# Reshaping an antibody interface against a bacterial hydrogenase regulator

This site on a bacterial iron-only hydrogenase system regulator poses a problem of mixed chemistry. Acidic side chains, which are costly to bury without polar partners, lie beside prolines and other nonpolar residues. The binder, an antibody Fv, has to accommodate both across helix, loop and strand.

Every structure and outcome here is a computational prediction, with nothing measured in a lab.

Target sequence: MEQDEMDSRVAVASIIVEEPDSVAELNDILHEYRDHIIGRMGLPYRERDIFIISVAMDGPQSVISAMTGKIGQLAGVSAKTAYSNV

Starting Fv: VH: QVQLVQSGAEVKKPGSSVKVSCKASGYTSNNYRISWVRQAPGQGLEWIGGILVIHDITNYNAKFQGRVTITVDKSTTTAYMELSSLRSEDTAVYFCARRWYSPDEGWKEVWGQGTTVTVSS VL: DIQMTQSPSSLSASVGDRVTITCKASQSIYFVLAWYQQKPGKAPKFLIYAAKRLQSGVPDRFSGSGSGTDFTLTISSLQPEDFATYFCQQTYSSLRTFGQGTKLEIK

Folding the sequences together gives this model.
Amino acid sequence: MEQDEMDSRVAVASIIVEEPDSVAELNDILHEYRDHIIGRMGLPYRERDIFIISVAMDGPQSVISAMTGKIGQLAGVSAKTAYSNV
Amino acid sequence: QVQLVQSGAEVKKPGSSVKVSCKASGYTSNNYRISWVRQAPGQGLEWIGGILVIHDITNYNAKFQGRVTITVDKSTTTAYMELSSLRSEDTAVYFCARRWYSPDEGWKEVWGQGTTVTVSS
Amino acid sequence: DIQMTQSPSSLSASVGDRVTITCKASQSIYFVLAWYQQKPGKAPKFLIYAAKRLQSGVPDRFSGSGSGTDFTLTISSLQPEDFATYFCQQTYSSLRTFGQGTKLEIK
């Protein structure tokens, strides 16, 4: 039980922002989880007025899921997570 | 329709604190942001801080760091802004604003009527 | 901190005129910019978000454009109710900075 709760996972969260006014709130959430973020990349895509964001993470799966859950509640923001096998 | 009603005008002495309330009516969602903005006489708008209510995430303008606290009572739909260690330059009208996403209309933002705070000896 | 600078500081115009107000950010805010209208003694009114998207109920004579650092609010044919002060606001960063305002007066 305690070992399962302490298992860390490596993951990439893929985030699409289709409502640009949600970007500040997204950044506030990412800042809250900064201790589990090992890198991130953002690309504004002007042709479609969206933001494309990738966030590399290392932490418990419950923490990663909590972050992506909060992000998914933002208007016009979607997130999917790919986990490593290690 | 959402309306914001703020507490009444206040006259304060330097060094004291003020707590302004902002109550919403006609609204049931908790997925919104509250911002506090002030406007000194004859001046422009100054963002004080805000709270993303659903996640309890606050951000403050560094100019007010350590002097301002923003809270929300979700059960009464009332936001509060408390500013301490008041100075004469804090004399302003203080506004609350509520921003949310409406599926039918896109982003919406409404403002309270403003609360005049006068700081004088 | 991202600074927002508006031009001009004040402007005189007549009913029916086309008016352009500009807003410049000290660094890129991409397209995450809002415009507000404020009449004396009143709270600001939200007009435009994401640089170009009108809030529901805003007349289509208002339009916004720009990206990066340079943004424009245009009123295509001024009406008597449009004489007010206009503010831009960047909402890209956690500190949501306002421009200093542009006062639009009757000529």

Numbering is sequential along each chain and follows no antibody scheme. Binder residues are marked heavy or light, and all others belong to the target. Each trial compares one replacement with the parent sequence, the best design so far.

## Trial 1

Q: With heavy R99N, is predicted binding tightened or loosened?

A: Loosened, by the look of it, so the parent sequence stays. In CDR-H3, heavy R99 forms a salt bridge with target D21. Asparagine is shorter and uncharged, so loss of that pairing is a plausible cause, although the variant cannot be placed reliably on the target.

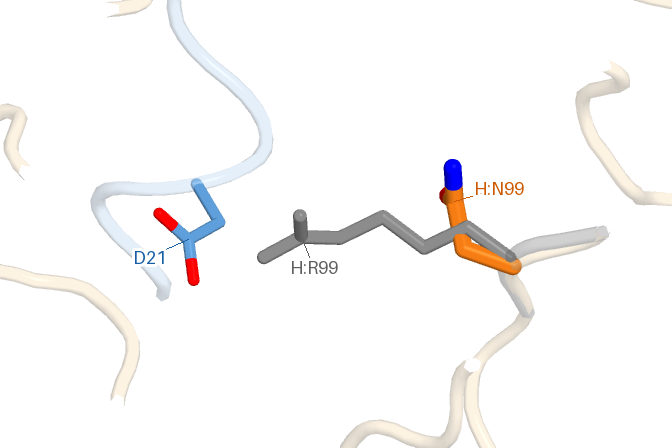
Heavy R99N overlaid on the parent's pose, with the old side chain gray, the new one orange and target D21 blue. Here and below, any dashes link polar atoms that lie close in one sampled model; only those that persist from model to model count as bonds in the text.

## Trial 2

Q: What is the impact of light F31I on computed binding strength?

A: It is essentially unaffected, and the replacement is not kept. In CDR-L1, phenylalanine rests against target D49. Isoleucine meets P20 instead, while light A50 loses its own contact with P20. These changes may simply cancel out.

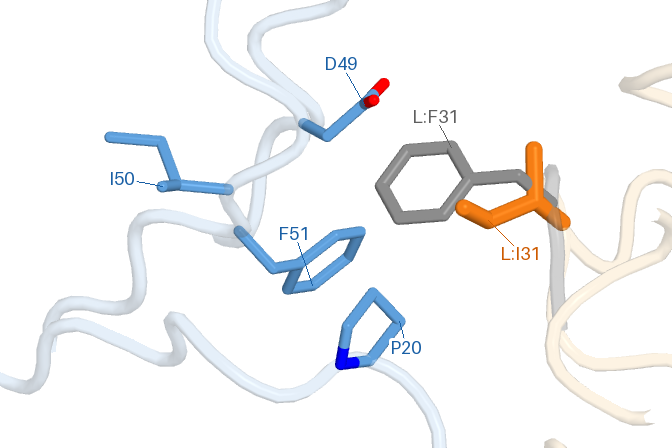
Light F31I with target P20, D49, I50 and F51.

## Trial 3

Q: Should heavy R33H be expected to bind worse than the parent sequence?

A: No, about the same, and arginine stays. This CDR-H1 arginine forms salt bridges with target E25 and D28, which histidine only grazes. New hydrogen bonds from heavy N59 to D28 and from heavy Y101 to E19 may make up the difference.

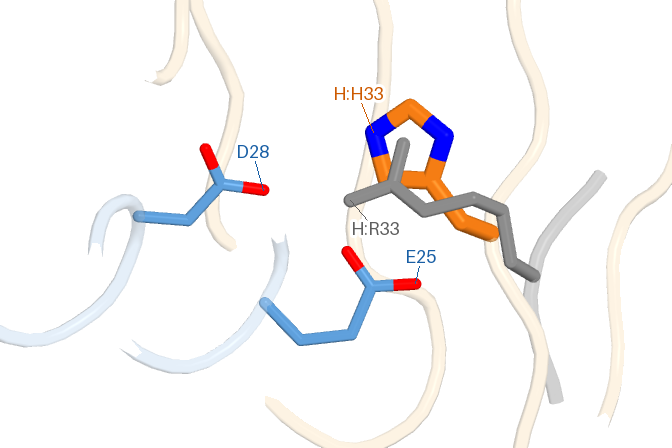
Heavy R33H with target E25 and D28.

## Trial 4

Q: How does heavy H55Y rate for predicted binding?

A: Neutral, most likely, so histidine stays. At this CDR-H2 position, either ring lies against target I29 and K70 and hydrogen-bonds to the K70 backbone. The two polar aromatics appear to do the same job.

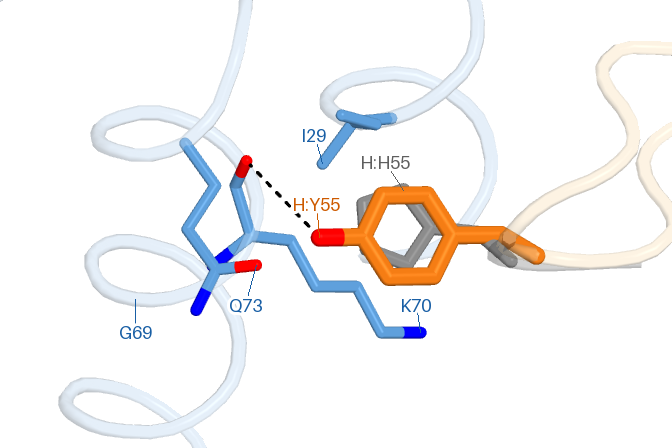
Heavy H55Y with target I29, G69, K70 and Q73.

## Trial 5

Q: Does light Y30F tighten or loosen modelled binding?

A: It appears to tighten it, and the replacement is carried forward. The CDR-L1 ring covers target P44 and F51 with or without its hydroxyl, and these nonpolar neighbours may prefer the less polar phenylalanine.

Contacts also shift elsewhere. Heavy R33 trades its D28 salt bridge for a hydrogen bond to the D21 backbone, heavy I57 leaves I29, and light Y49 leaves D21. The benefit may therefore not be wholly local.

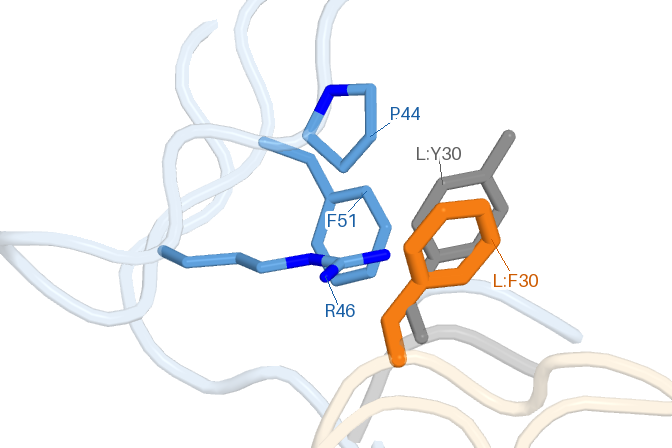
Light Y30F with target P44, R46 and F51.

## Trial 6

Q: What does heavy N59V do to predicted binding strength?

A: Very little, and the parent sequence stands. Asparagine in CDR-H2 hydrogen-bonds to target D28, whereas valine has no polar group to offer and hardly reaches it. Heavy R33 also loses its bond to the D21 backbone. Neither bond seems decisive here.

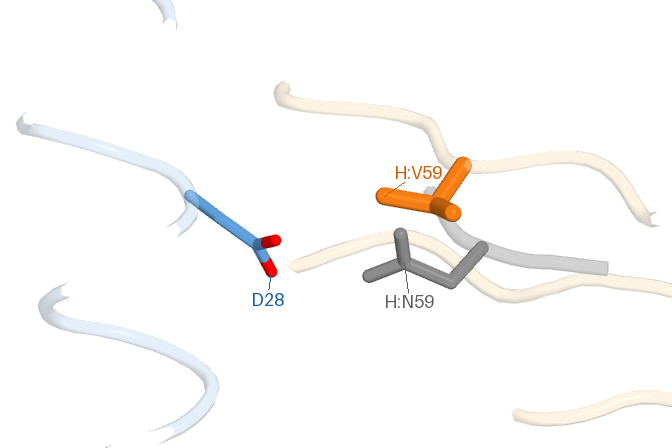
Heavy N59V with target D28.

## Trial 7

Q: Is light R53T expected to bind worse than the parent sequence?

A: Yes, worse, so arginine stays. From CDR-L2 it forms a salt bridge with target E19 and a hydrogen bond to the E18 backbone. Threonine makes no lasting contact, probably because it lacks the reach and charge. The hydrogen bonds from heavy R33 to the D21 backbone and from light S94 to D28 also disappear.

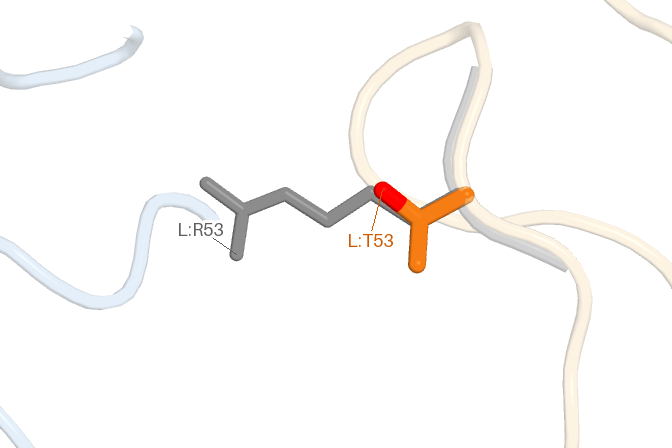
Light R53T, with the parent binder overlaid on the new pose and no target residue near enough to draw.

## Trial 8

Q: How does light F31Q rate as a change to modelled binding?

A: Harmful, most likely, and it is dropped. In the current parent sequence, phenylalanine touches target P20, R46, D49, I50 and F51. Glutamine keeps P20 and hydrogen-bonds to D49, which apparently does not repay the lost nonpolar packing. The heavy chain also gains and loses contacts, so the cause is not certain.

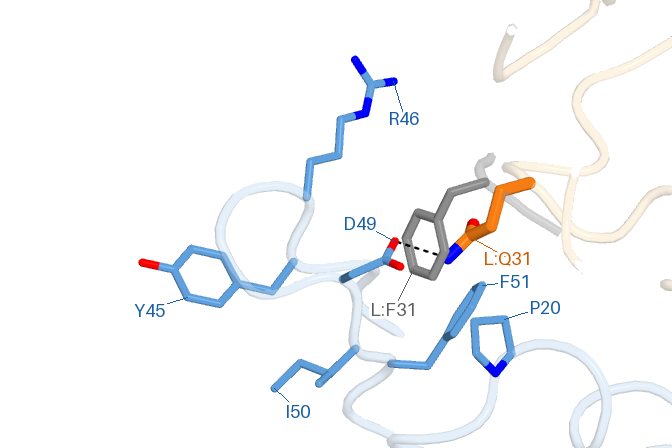
Light F31Q with target P20, Y45, R46, D49, I50 and F51.

## Trial 9

Q: With light R96Y, is computed binding tighter or looser?

A: Tighter, it seems, and tyrosine joins the parent sequence. The CDR-L3 arginine forms a salt bridge with target E25, while tyrosine only brushes that residue. Light Y49 regains its contact with D21. These contacts do not readily explain the gain, but they show that a salt bridge can be dispensable.

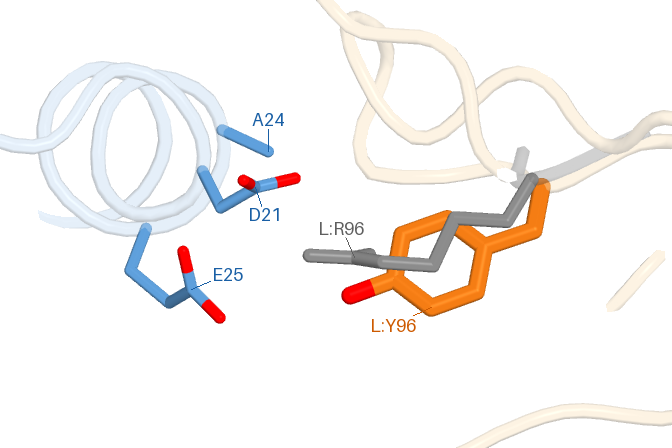
Light R96Y with target D21, A24 and E25.

## Trial 10

Q: What impact does heavy L52F have on predicted binding strength?

A: It increases, and the replacement is kept. Leucine in CDR-H2 leans on target E25, and phenylalanine extends that contact to A24. Heavy H55 exchanges packing against Q73 for hydrogen bonds to E25 and Q73, while heavy R33 loses its packing and salt bridge with E25. The broader ring plausibly covers the helix better while leaving the acid a polar partner.

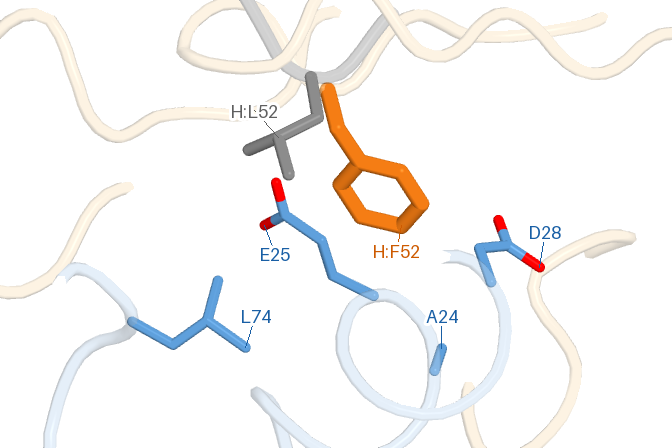
Heavy L52F with target A24, E25, D28 and L74.

## Trial 11

Q: Should we expect heavy N31S to bind worse than the parent sequence?

A: No, about the same, and asparagine stays. In CDR-H1 it hydrogen-bonds to the backbone of target Q73, which the shorter serine scarcely reaches. A hydrogen bond gained between heavy N59 and D28 may offset the loss.

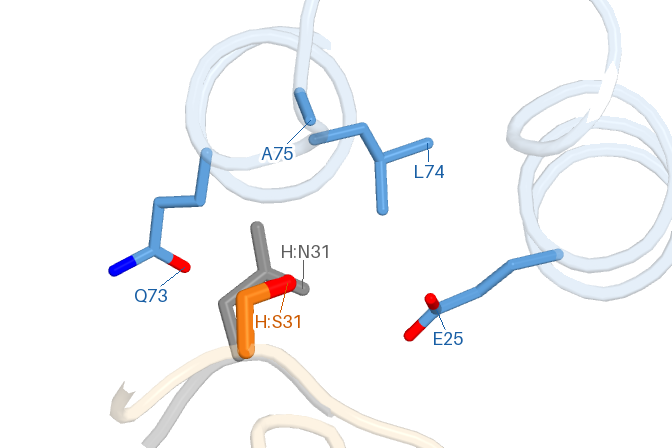
Heavy N31S with target E25, Q73, L74 and A75.

## Trial 12

Q: How does light S94Y rate for computed binding?

A: Very harmful, most likely, so serine stays. This small CDR-L3 residue hydrogen-bonds to target D28, whereas tyrosine presses against N27 and D28. Heavy F52 and heavy N59 gain contacts with D28, but hydrogen bonds from light T91 to D21 and from the light G66 backbone to R46 are lost. The bulky ring may shift how the light chain sits.

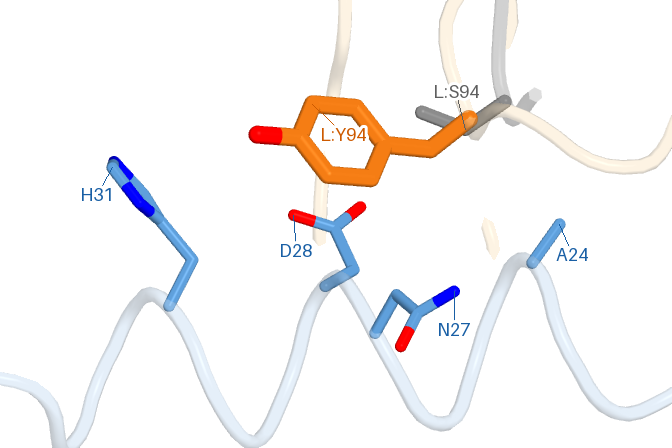
Light S94Y with target A24, N27, D28 and H31.

## Trial 13

Q: Does light S93R tighten or loosen predicted binding?

A: It seems to loosen it, and the parent sequence stands. At this CDR-L3 position, both serine and arginine make only glancing contact with target A24. The contacts do not explain the loss.

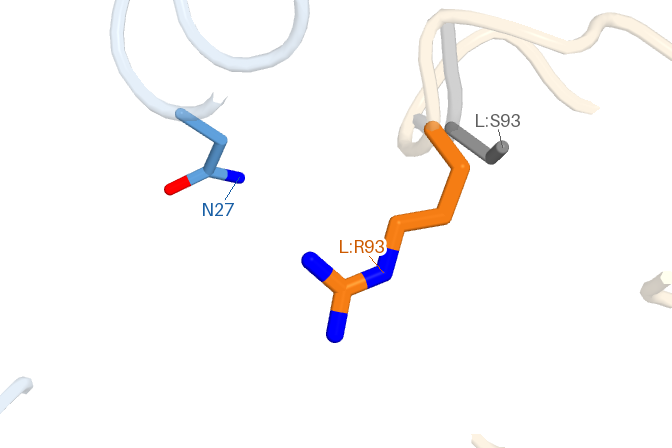
Light S93R with target N27.

## Trial 14

Q: How does heavy N59R affect modelled binding strength?

A: It is about unchanged, and the replacement is not kept. The CDR-H2 asparagine now only skims target D28, and arginine forms a salt bridge with it. The cost of taking both charges away from water may cancel their attraction. With valine also neutral, this position seems to matter little.

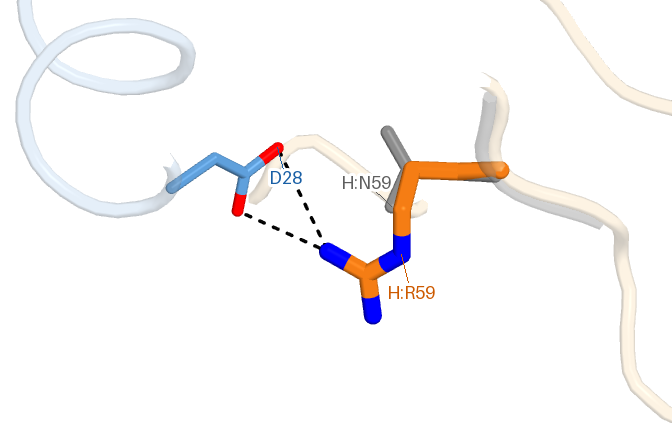
Heavy N59R with target D28.

## Trial 15

Q: Is light F31I expected to bind worse than the current parent sequence?

A: No, it is predicted to bind better, and it is carried forward. Phenylalanine touches target P20, R46, D49 and F51, while isoleucine keeps only P20 and D49. The light G66 backbone also loses its bond to R46. However, neighbouring light F30 spreads onto Y45, R46 and D49, suggesting that the smaller residue gives that ring room.

The same replacement is neutral in trial 2, before light Y30F, light R96Y and heavy L52F. Its value appears to depend on that background, though no trial isolates which change matters.

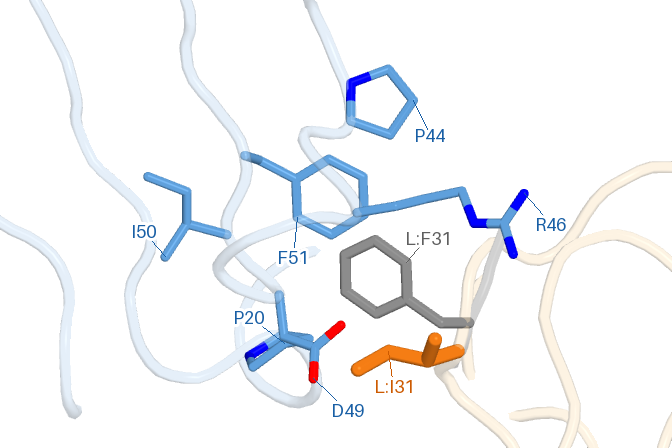
Light F31I with target P20, P44, R46, D49, I50 and F51.

## Trial 16

Q: How does light V32F rate as a change to predicted binding?

A: Severely harmful, most likely, so valine stays. In CDR-L1 it nestles against target P20, D21 and F51. The variant has no dependable bound arrangement, so crowding by the larger ring is a reasonable but unconfirmed explanation.

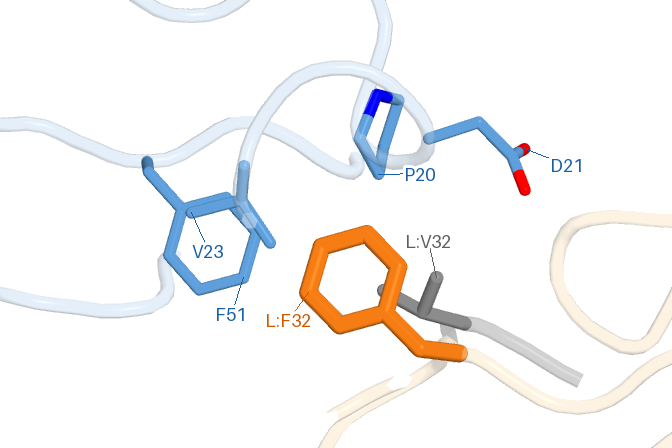
Light V32F overlaid on the parent's pose, with target P20, D21, V23 and F51.

## Trial 17

Q: With heavy Y101I, is modelled binding tightened or loosened?

A: Loosened, apparently, and tyrosine stays. Both side chains reach from CDR-H3 to target E19 and A75, but only tyrosine hydrogen-bonds to E19, so its hydroxyl probably matters. Heavy H55 also swaps its bonds to E25 and Q73 for packing against Q73, and light V32 loses touch with F51.

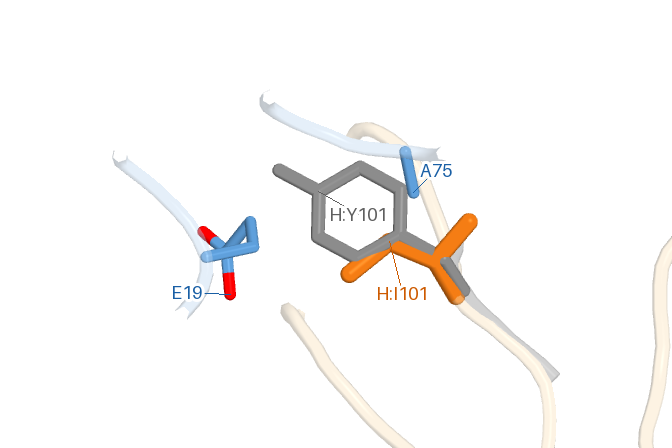
Heavy Y101I with target E19 and A75.

## Trial 18

Q: What is the impact of heavy F52Y on computed binding strength?

A: It is much the same, and phenylalanine stays. Tyrosine keeps the CDR-H2 contact with target E25 but loses A24. This suggests that the aromatic ring matters more than the A24 contact itself.

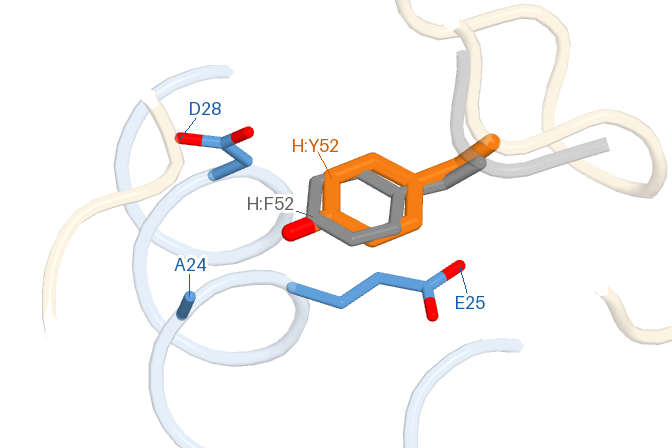
Heavy F52Y with target A24, E25 and D28.

## The best design

The best design carries heavy L52F with light Y30F, light F31I and light R96Y. It is predicted to bind far better than the starting Fv, and its interface is modelled with confidence.

Final Fv: VH: QVQLVQSGAEVKKPGSSVKVSCKASGYTSNNYRISWVRQAPGQGLEWIGGIFVIHDITNYNAKFQGRVTITVDKSTTTAYMELSSLRSEDTAVYFCARRWYSPDEGWKEVWGQGTTVTVSS VL: DIQMTQSPSSLSASVGDRVTITCKASQSIFIVLAWYQQKPGKAPKFLIYAAKRLQSGVPDRFSGSGSGTDFTLTISSLQPEDFATYFCQQTYSSLYTFGQGTKLEIK

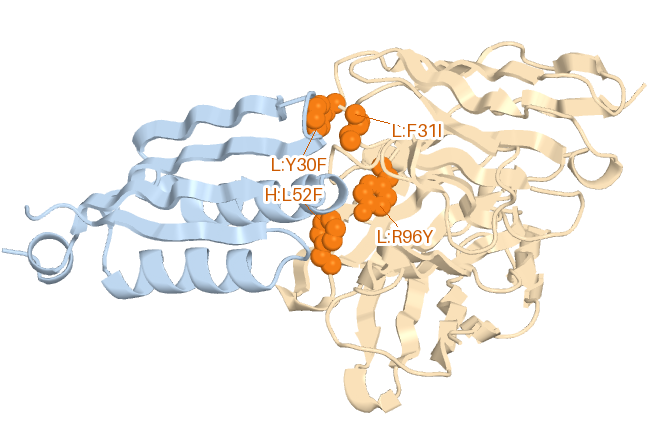
The whole final complex, with the target pale blue, the binder pale orange and the side chains that differ from the start as orange spheres.

## What this target wants from a binder

Over target P20 and the stretch from P44 to F51, the predictions favor nonpolar side chains of well-matched size: phenylalanine at light 30, isoleucine at light 31 and a compact valine at light 32. Near target E25, they favor an aromatic ring at heavy 52, and tyrosine over arginine at light 96.

The target's acids appear to need particular partners. The predictions favor a positive charge at heavy 99 for D21, a hydrogen-bonding aromatic at heavy 101 for E19, and a small hydroxyl side chain at light 94 for D28. Arginine is also preferred to threonine at light 53, although its E19 salt bridge is absent from the final model. Heavy 55 accepts histidine or tyrosine against K70. Heavy W107 and light Y92 add aromatic packing, but no trial tests them.

The predictions argue most strongly against bulky rings at light 32 and light 94, and also against glutamine at light 31 and arginine at light 93. They do not reward positive charge everywhere on this acidic site: adding a salt bridge at heavy 59, or removing those at heavy 33, leaves expected binding about the same.